Client: How does a binder grip a site that mixes greasy side chains, acidic ones and an exposed loop? The target is the PTS lactose/cellobiose transporter subunit IIA from Holdemania filiformis, and the binder is an 80-residue minibinder.

Target sequence: MNEFESFIINVIAYSGESKKFSVQALAAAKRGEFAEAENWLKKSHDSLKTANTNSFELMQKEVGSESFKVSLLMVHALDHLSSAEEKMESTEELIELLKIIDQKWKGEKNNA

Starting binder: MSVEEAAEEAFEKFLELARKGDVDIDEFVEEIVKRARNDKEYAREMLRLLFKRMSDGDPSREEYKFALKAAKALIKLLKN

A model of the two together, with the target as the first chain:
């Protein structure tokens, strides 16, 4: 397996792992388990960071080489990274909204 | 001015605008692509710089989004 194929496999694996943790974070937040949700978000962020570190070092080296070959597989890998980042960001925004709703609901029940 | 300096200038301008909340990522990417369309050396240098910044730093979410969008556009441009 060459370095380029390894790059694609690693990006897909870690991006997918990040998305999976983001999904688990949102599920926990929907149950009102916000501490658990934050733990899942941390795992999501850590998976994406690992994908970034390994992927960008390889890509930077590859672009600098005289044999650099442009491929749509590189774009596909970057799409996975973009998708994982967008999922994580959307999940964070939804969890913050759920926290606000949870606090307002409890506050309204107490005042009623 | 060299293509290296031009790429660095563009990236620093992005960072300045992003820090102030004044950047539209898609418009900035389009500006980079316009320059790169007529200068493949600039395209490669910008791509190299984007990957270097992502590997060496702790990019903000906005910087990361910019870097990924710009890199994808530049790769598509360099393919043909």
């Amino acid at each position: 397996m060459n370095e380029f194929e390894s790059f694609i496999i690693n990006v897909i694996a870690y991006s997918g792992e990040s998305k999976k943790f983001s999904v688990q974070a949102l599920a926990a937040a929907k149950r009102g388990e916000f501490a658990e949700a934050e733990n899942w978000l941390k795992k999501s962020h850590d998976s994406l960071k690992t994908a970034n570190t390994n992927s960008f070092e390889l890509m930077q080296k590859e672009v600098g080489s005289e044999s650099f070959k442009v491929s749509l597989l590189m774009v596909h890998a970057l799409d996975h990274l973009s998708s994982a980042e967008e999922k994580m960001e959307s999940t964070e925004e939804l969890i913050e909204l759920l926290k606000i709703i949870d606090q307002k609901w409890k506050g309204e029940k107490n005042n009623a | 001015m060299s293509v290296e300096e031009a790429a660095e200038e563009a990236f620093e301008k992005f960072l300045e605008l992003a820090r102030k909340g004044d950047v539209d990522i898609d418009e900035f990417v389009e500006e980079i692509v316009k320059r790169a369309r007529n200068d493949k050396e600039y395209a490669r240098e910008m791509l190299r710089l984007l990957f270097k910044r992502m590997s060496d730093g702790d990019p903000s979410r906005e910087e990361y989004k910019f870097a990924l969008k710009a890199a994808k556009a530049l790769i598509k441009l360099l393919k043909n």

Consultant: It has to cover the hydrophobic surface while giving polar groups partners. The starting design does this with its third and fourth helices. All structures and binding changes here are computed, not measured.

Client: Does Arg44Ile+Arg61Asp+Ile75Lys bind more tightly or more loosely than the starting design?

Consultant: Far more loosely, by prediction, with no reliable docking. The binder gives up Arg44's hydrogen bonds to the target's loop, turns Arg61 acidic beside target Glu85 and Glu92, and brings a charge to target Met74 and Val75. Any of these could be responsible.

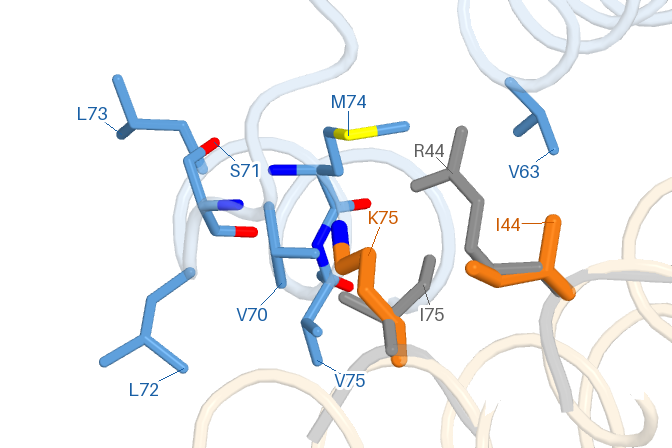
Ile75Lys and Arg44Ile, laid onto the earlier pose, with old side chains gray, new ones orange and target residues, including Val63, Met74 and Val75, blue. Throughout, dashed lines are the polar contacts of just the one model drawn; the description keeps to bonds found in a majority of the models.

Client: Does Phe51Gln+Lys52Gln+Lys72Gly leave affinity intact?

Consultant: No, predicted affinity drops sharply, and no convincing complex forms. Binder Phe51 normally covers target Phe56, Met59 and Val63, Lys52 touches target Gln60, and Lys72 pairs with target Asp79. Losing both an aromatic ring and a salt bridge plausibly costs too much.

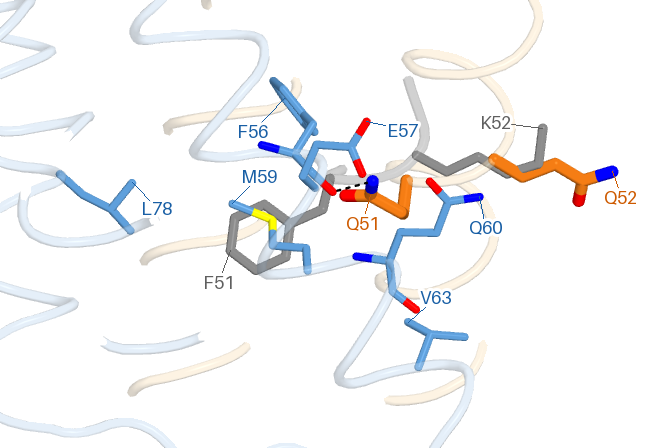
Phe51Gln and Lys52Gln near target Phe56, Met59, Gln60 and Val63.

Client: Is Ser55Ala favourable for binding?

Consultant: Yes, it is predicted to be favourable, and this variant becomes the current lead. Like serine, alanine rests against target Phe56 and Glu57, but its backbone adds a hydrogen bond to target Thr53. Binder Arg48 also reaches target Gln60. A methyl group probably suits this spot, and favours helix more than serine does.

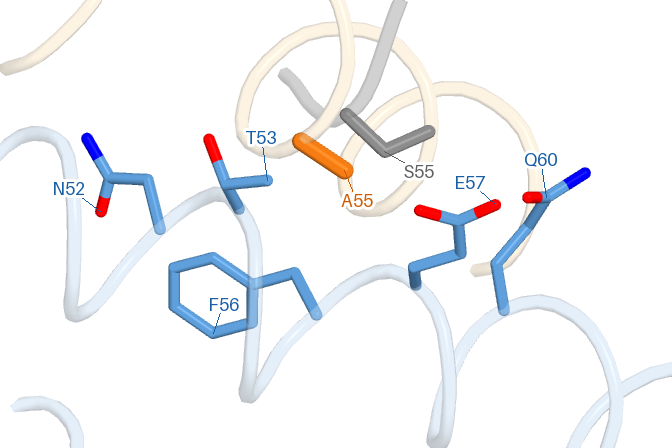
Ser55Ala beside target Thr53, Phe56 and Glu57.

Client: Could Met54Asn give the current lead a tighter hold?

Consultant: No, the modelled hold is much looser. Asparagine still touches target Phe56, but a short polar amide is probably a poor substitute for methionine against that ring. Binder Tyr64 and Leu68 gain contact with the ring, while binder Lys72 leaves target Val75.

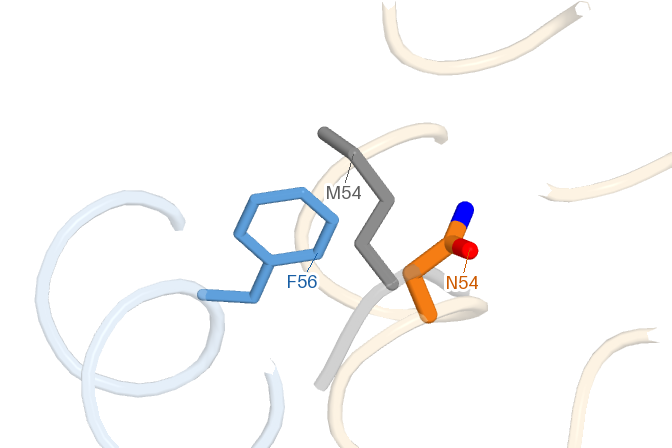
Met54Asn beside target Phe56.

Client: True or false: Ile75Ala strengthens binding.

Consultant: False; predicted binding gets much weaker. Isoleucine fits against target Met74 and Val75, whereas alanine only grazes the patch, and binder Phe51 loses target Met74 too. A new salt bridge from binder Asp58 to target Lys49 apparently cannot replace that hydrophobic bulk.

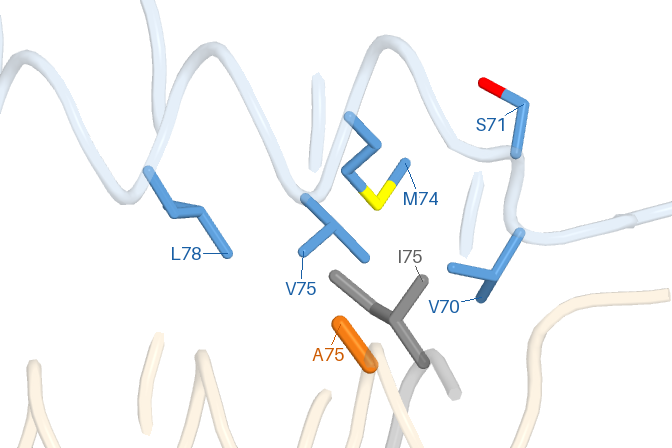
Ile75Ala near target Val70, Met74, Val75 and Leu78.

Client: Does Lys72Arg+Lys76Arg+Leu78Met leave the target bound more firmly?

Consultant: No, far less firmly in the prediction. Binder Arg72 keeps the salt bridge to target Asp79 but loses target Ser82 and Val75. Binder Arg76 only brushes that valine, and Met78 drops leucine's contact with target Val70. The blame cannot be divided from this variant.

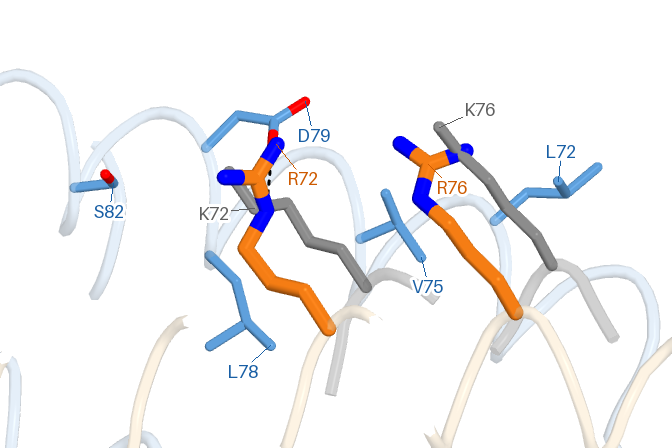
Lys72Arg and Lys76Arg near target Val75, Asp79 and Ser82.

Client: Is Arg44Lys+Lys72Arg+Lys76Arg tighter or looser than the current lead?

Consultant: It is predicted to be much looser, although every charge is conserved. Binder Lys44 touches target Phe68 instead of hydrogen-bonding to the backbone of target Val63 and Ser65. Binder Arg72 retains only its salt bridge, and Arg76 comes away from target Val75.

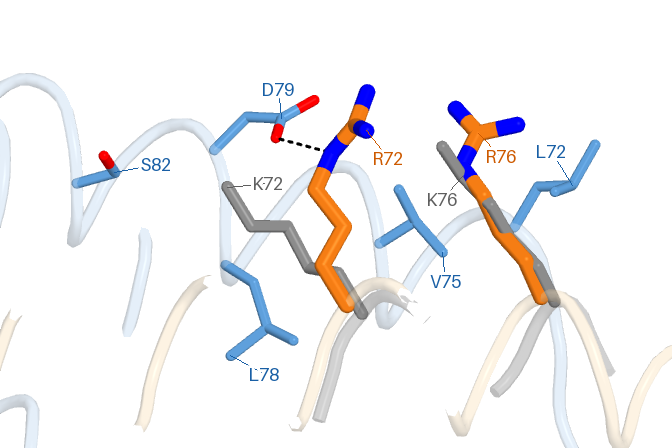
Lys72Arg and Lys76Arg near target Val75, Leu78 and Asp79.

Client: Does affinity survive Arg44Tyr+Phe51Met+Ala55Lys?

Consultant: No, computed affinity falls steeply, with no dependable binding position. The binder loses the arginine that holds the loop and the ring that spans target Phe56 to Met74. A long lysine may also crowd the space where alanine meets target Phe56.

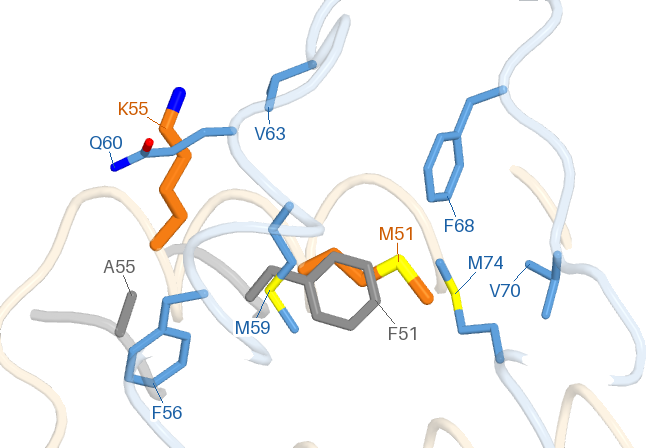
Phe51Met and Ala55Lys near target Phe56, Met59, Val63 and Met74.

Client: Is Ile32Val+Arg44Lys+Ile75Ala a favourable change?

Consultant: No, it is predicted to be strongly unfavourable. Binder position 32 stays off the interface, Lys44 merely skims the target's loop, and Ala75 again hardly reaches target Val75. Ile75Ala is very costly alone, so it could account for much of this.

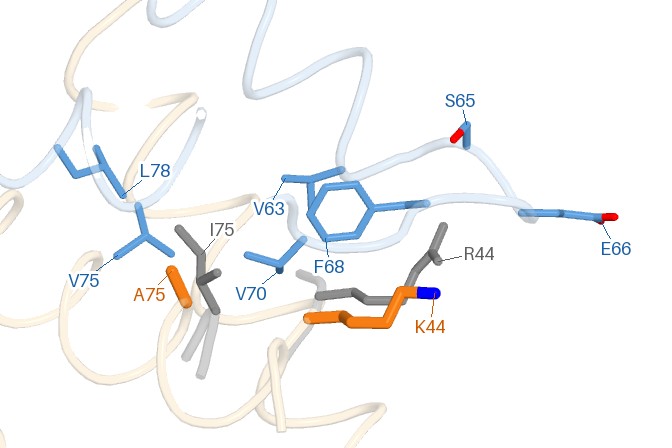
Ile75Ala and Arg44Lys near target Val63, Ser65, Phe68 and Val75.

Client: Could Lys72Arg alone tighten the hold?

Consultant: No, the expected hold is far looser. The salt bridge to target Asp79 survives, but the hydrogen bond to target Ser82 and the contacts with target Val75 and Leu78 go. Binder Arg44 also releases the loop backbone. Lysine's slim chain and compact tip seem to fit where arginine's broad head does not.

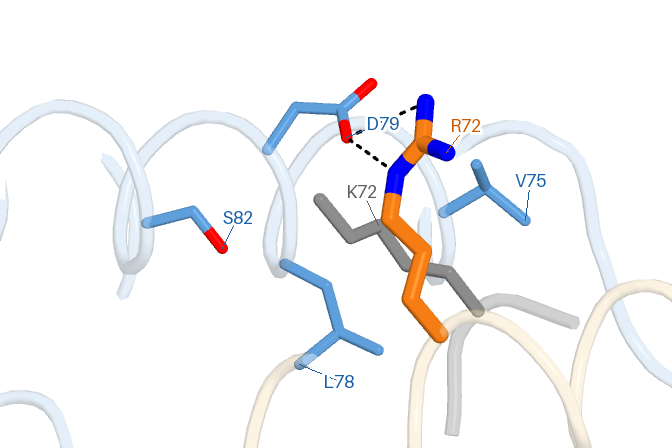
Lys72Arg near target Val75, Leu78, Asp79 and Ser82.

Client: True or false: Lys76Arg alone strengthens binding.

Consultant: False; predicted binding is essentially unchanged, so the current lead stays. Either side chain lies against target Val75, presumably through its hydrocarbon portion, which leaves the type of charged tip unimportant.

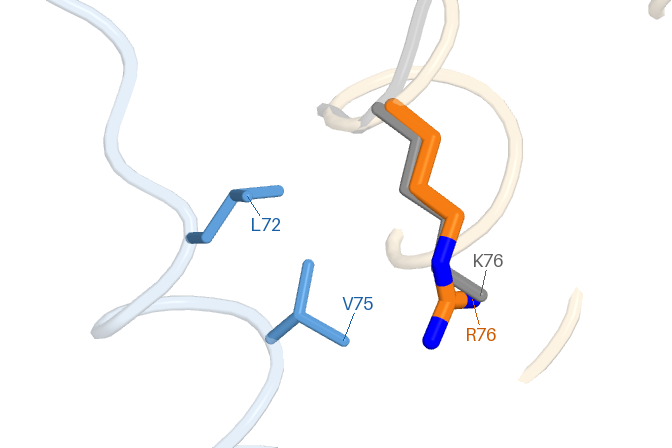
Lys76Arg beside target Leu72 and Val75.

Client: Is the target held more firmly with Arg37Lys+Glu41Lys+Lys76Arg?

Consultant: Yes, more firmly by prediction, and all three mutations enter the current lead. Binder Lys37 stays clear of the target and Arg76 still meets target Val75. Binder Lys41 lightly touches target Glu66, while Arg44 gains contact with that glutamate and a hydrogen bond to the backbone of target Phe68. Swapping an acid for a base near the target's glutamate may help, but no variant isolates that mutation.

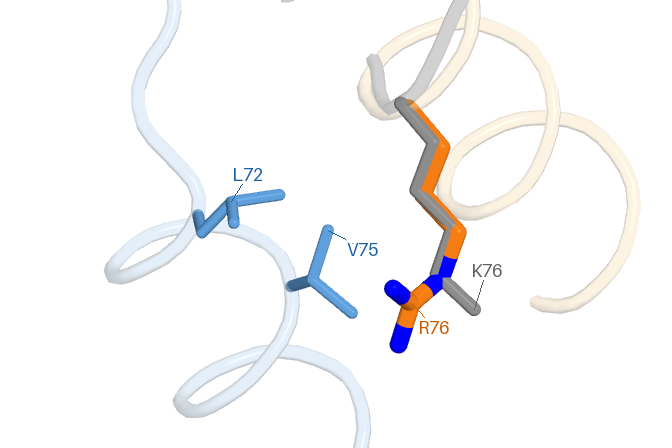
Lys76Arg, one of this variant's mutations, beside target Leu72 and Val75.

Client: Does Leu47Trp+Asp58Gln+Lys72Val bind more tightly or more loosely than that new lead?

Consultant: Much more loosely, as modelled, and its placement is uncertain. Tryptophan may be too large where binder Leu47 meets target Val63, glutamine alters Asp58's hydrogen-bonding group beside target His45, and valine cannot form a salt bridge with target Asp79.

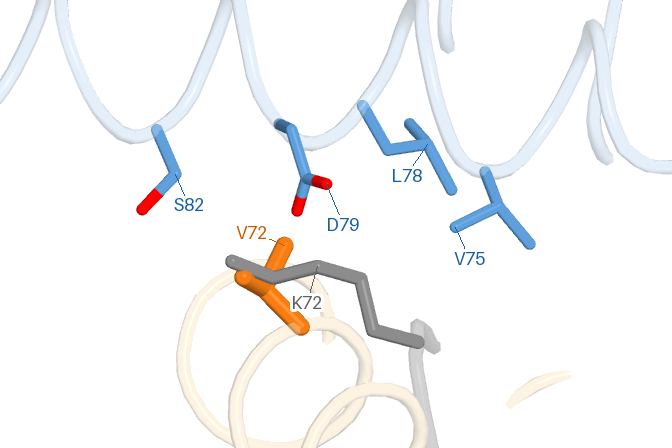
Lys72Val near target Val75, Leu78, Asp79 and Ser82.

Client: Does Arg44Lys alone leave affinity intact?

Consultant: No, predicted affinity drops. Arginine hydrogen-bonds to the backbone of target Val63, Ser65 and Phe68, while lysine only brushes them. Arginine's flat guanidinium group can span several backbone carbonyls, which probably matters more here than charge alone.

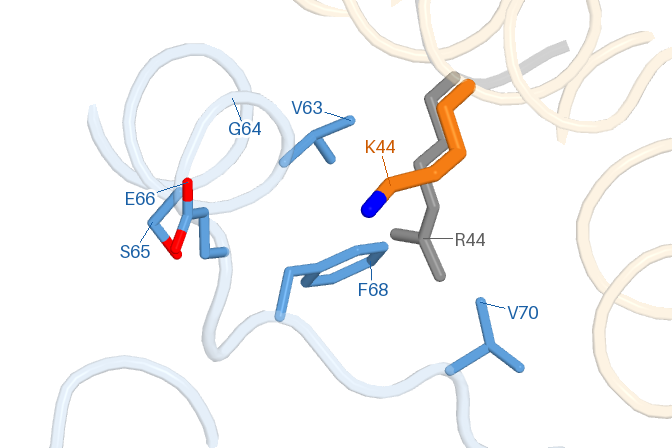
Arg44Lys at the target's loop, near Val63, Ser65, Glu66 and Phe68.

Client: Would Arg61Gly+Lys65Tyr+Leu68Ile favour binding?

Consultant: No, the prediction is very unfavourable and offers no trustworthy pose. The binder loses Arg61's salt bridges to target Glu85 and Glu92, and Lys65's to target Glu89. Isoleucine also reshapes the contact with target Leu81 and Ser82. Leaving the acids unpaired is a plausible cause.

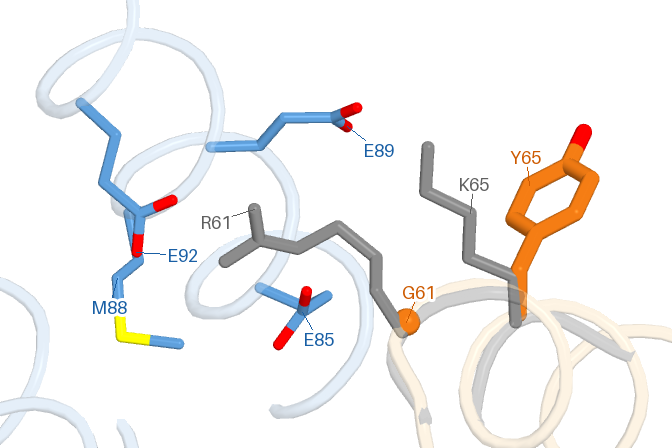
Arg61Gly and Lys65Tyr, laid onto the earlier pose, near target Glu85, Glu89 and Glu92.

Client: Could Leu47Asp+Lys65Arg+Lys72Gln give a tighter hold?

Consultant: No, the computed hold is far looser, without a settled arrangement. Aspartate puts a charge where leucine touches target Val63, and glutamine removes the charge facing target Asp79. Arginine might still pair with target Glu89, but its own effect is unknown.

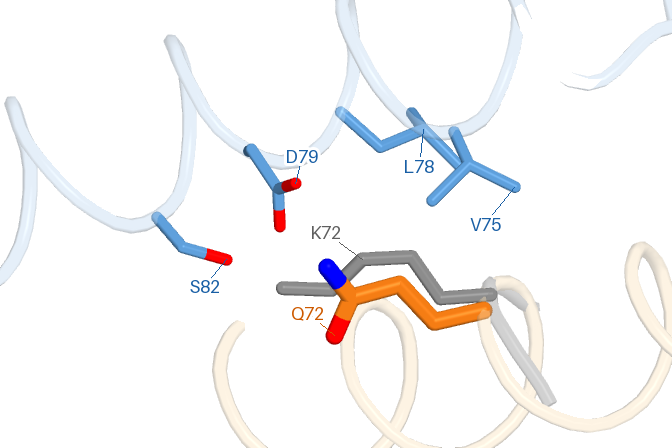
Lys72Gln, laid onto the earlier pose, near target Val75, Asp79 and Ser82.

Client: True or false: Arg44Phe+Arg48Leu+Asp58Tyr strengthens binding.

Consultant: False; predicted binding gets weaker, and the binder sits differently. Binder Phe44 nestles among target Phe7, Met59, Phe68 and Met74, and Leu48 reaches target Phe56. Hydrogen bonds to the target's loop backbone, Gln60 and His45 disappear, and the new hydrophobic contacts seem not to repay them.

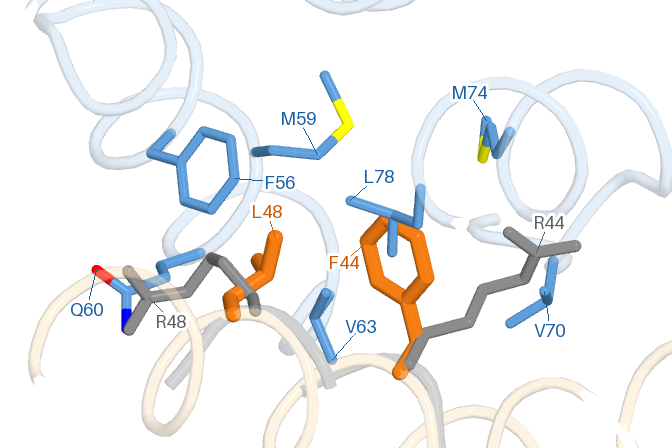
Arg44Phe and Arg48Leu, with the old binder laid onto the new pose, near target Phe56, Met59, Val63 and Met74.

Client: Does Arg44Val leave the target more firmly bound?

Consultant: No, far less firmly by prediction, with no credible docking. Valine is short and its side chain cannot donate hydrogen bonds, so it presumably leaves the target's loop backbone without a partner.

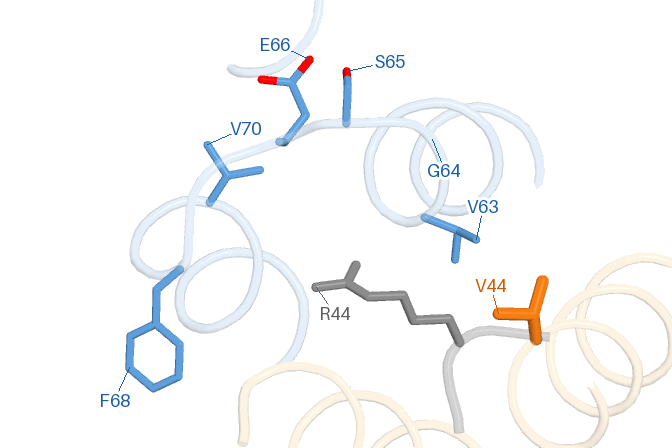
Arg44Val near target Val63, Ser65, Glu66 and Phe68.

Client: Which design is best overall?

Consultant: The one carrying Arg37Lys+Glu41Lys+Ser55Ala+Lys76Arg. It is predicted to bind far better than the starting design, with a confidently modelled interface.

Final binder: MSVEEAAEEAFEKFLELARKGDVDIDEFVEEIVKRAKNDKKYAREMLRLLFKRMADGDPSREEYKFALKAAKALIRLLKN

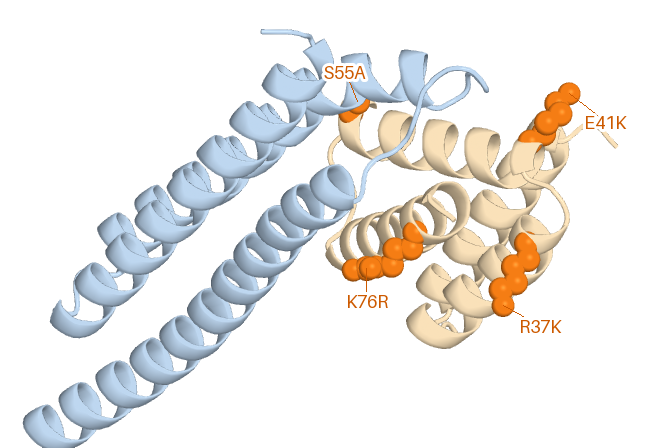
The whole final complex, with the target pale blue, the binder pale orange and side chains that differ from the start as orange spheres.

Client: What does this target want from a binder?

Consultant: The predictions favour a hydrophobic centre flanked by well-fitted bases. Binder Met54 and a small Ala55 suit target Phe56, and Ile75 supplies bulk against target Met74 and Val75. Arginine is preferred at binder position 44, for the loop backbone, and lysine at 72, for target Asp79 and Ser82. Position 76 accepts either.

Binder Leu47 and Phe51 cover the area around target Val63, Arg61 and Lys65 pair with the target's glutamates, and Lys41 sits near target Glu66. These look worth keeping, though their mutations appear only in combinations. The predictions argue against shrinking Ile75, making Met54 polar, trading hydrogen bonds for extra hydrophobic contact, and treating lysine and arginine as interchangeable at binder positions 44 and 72.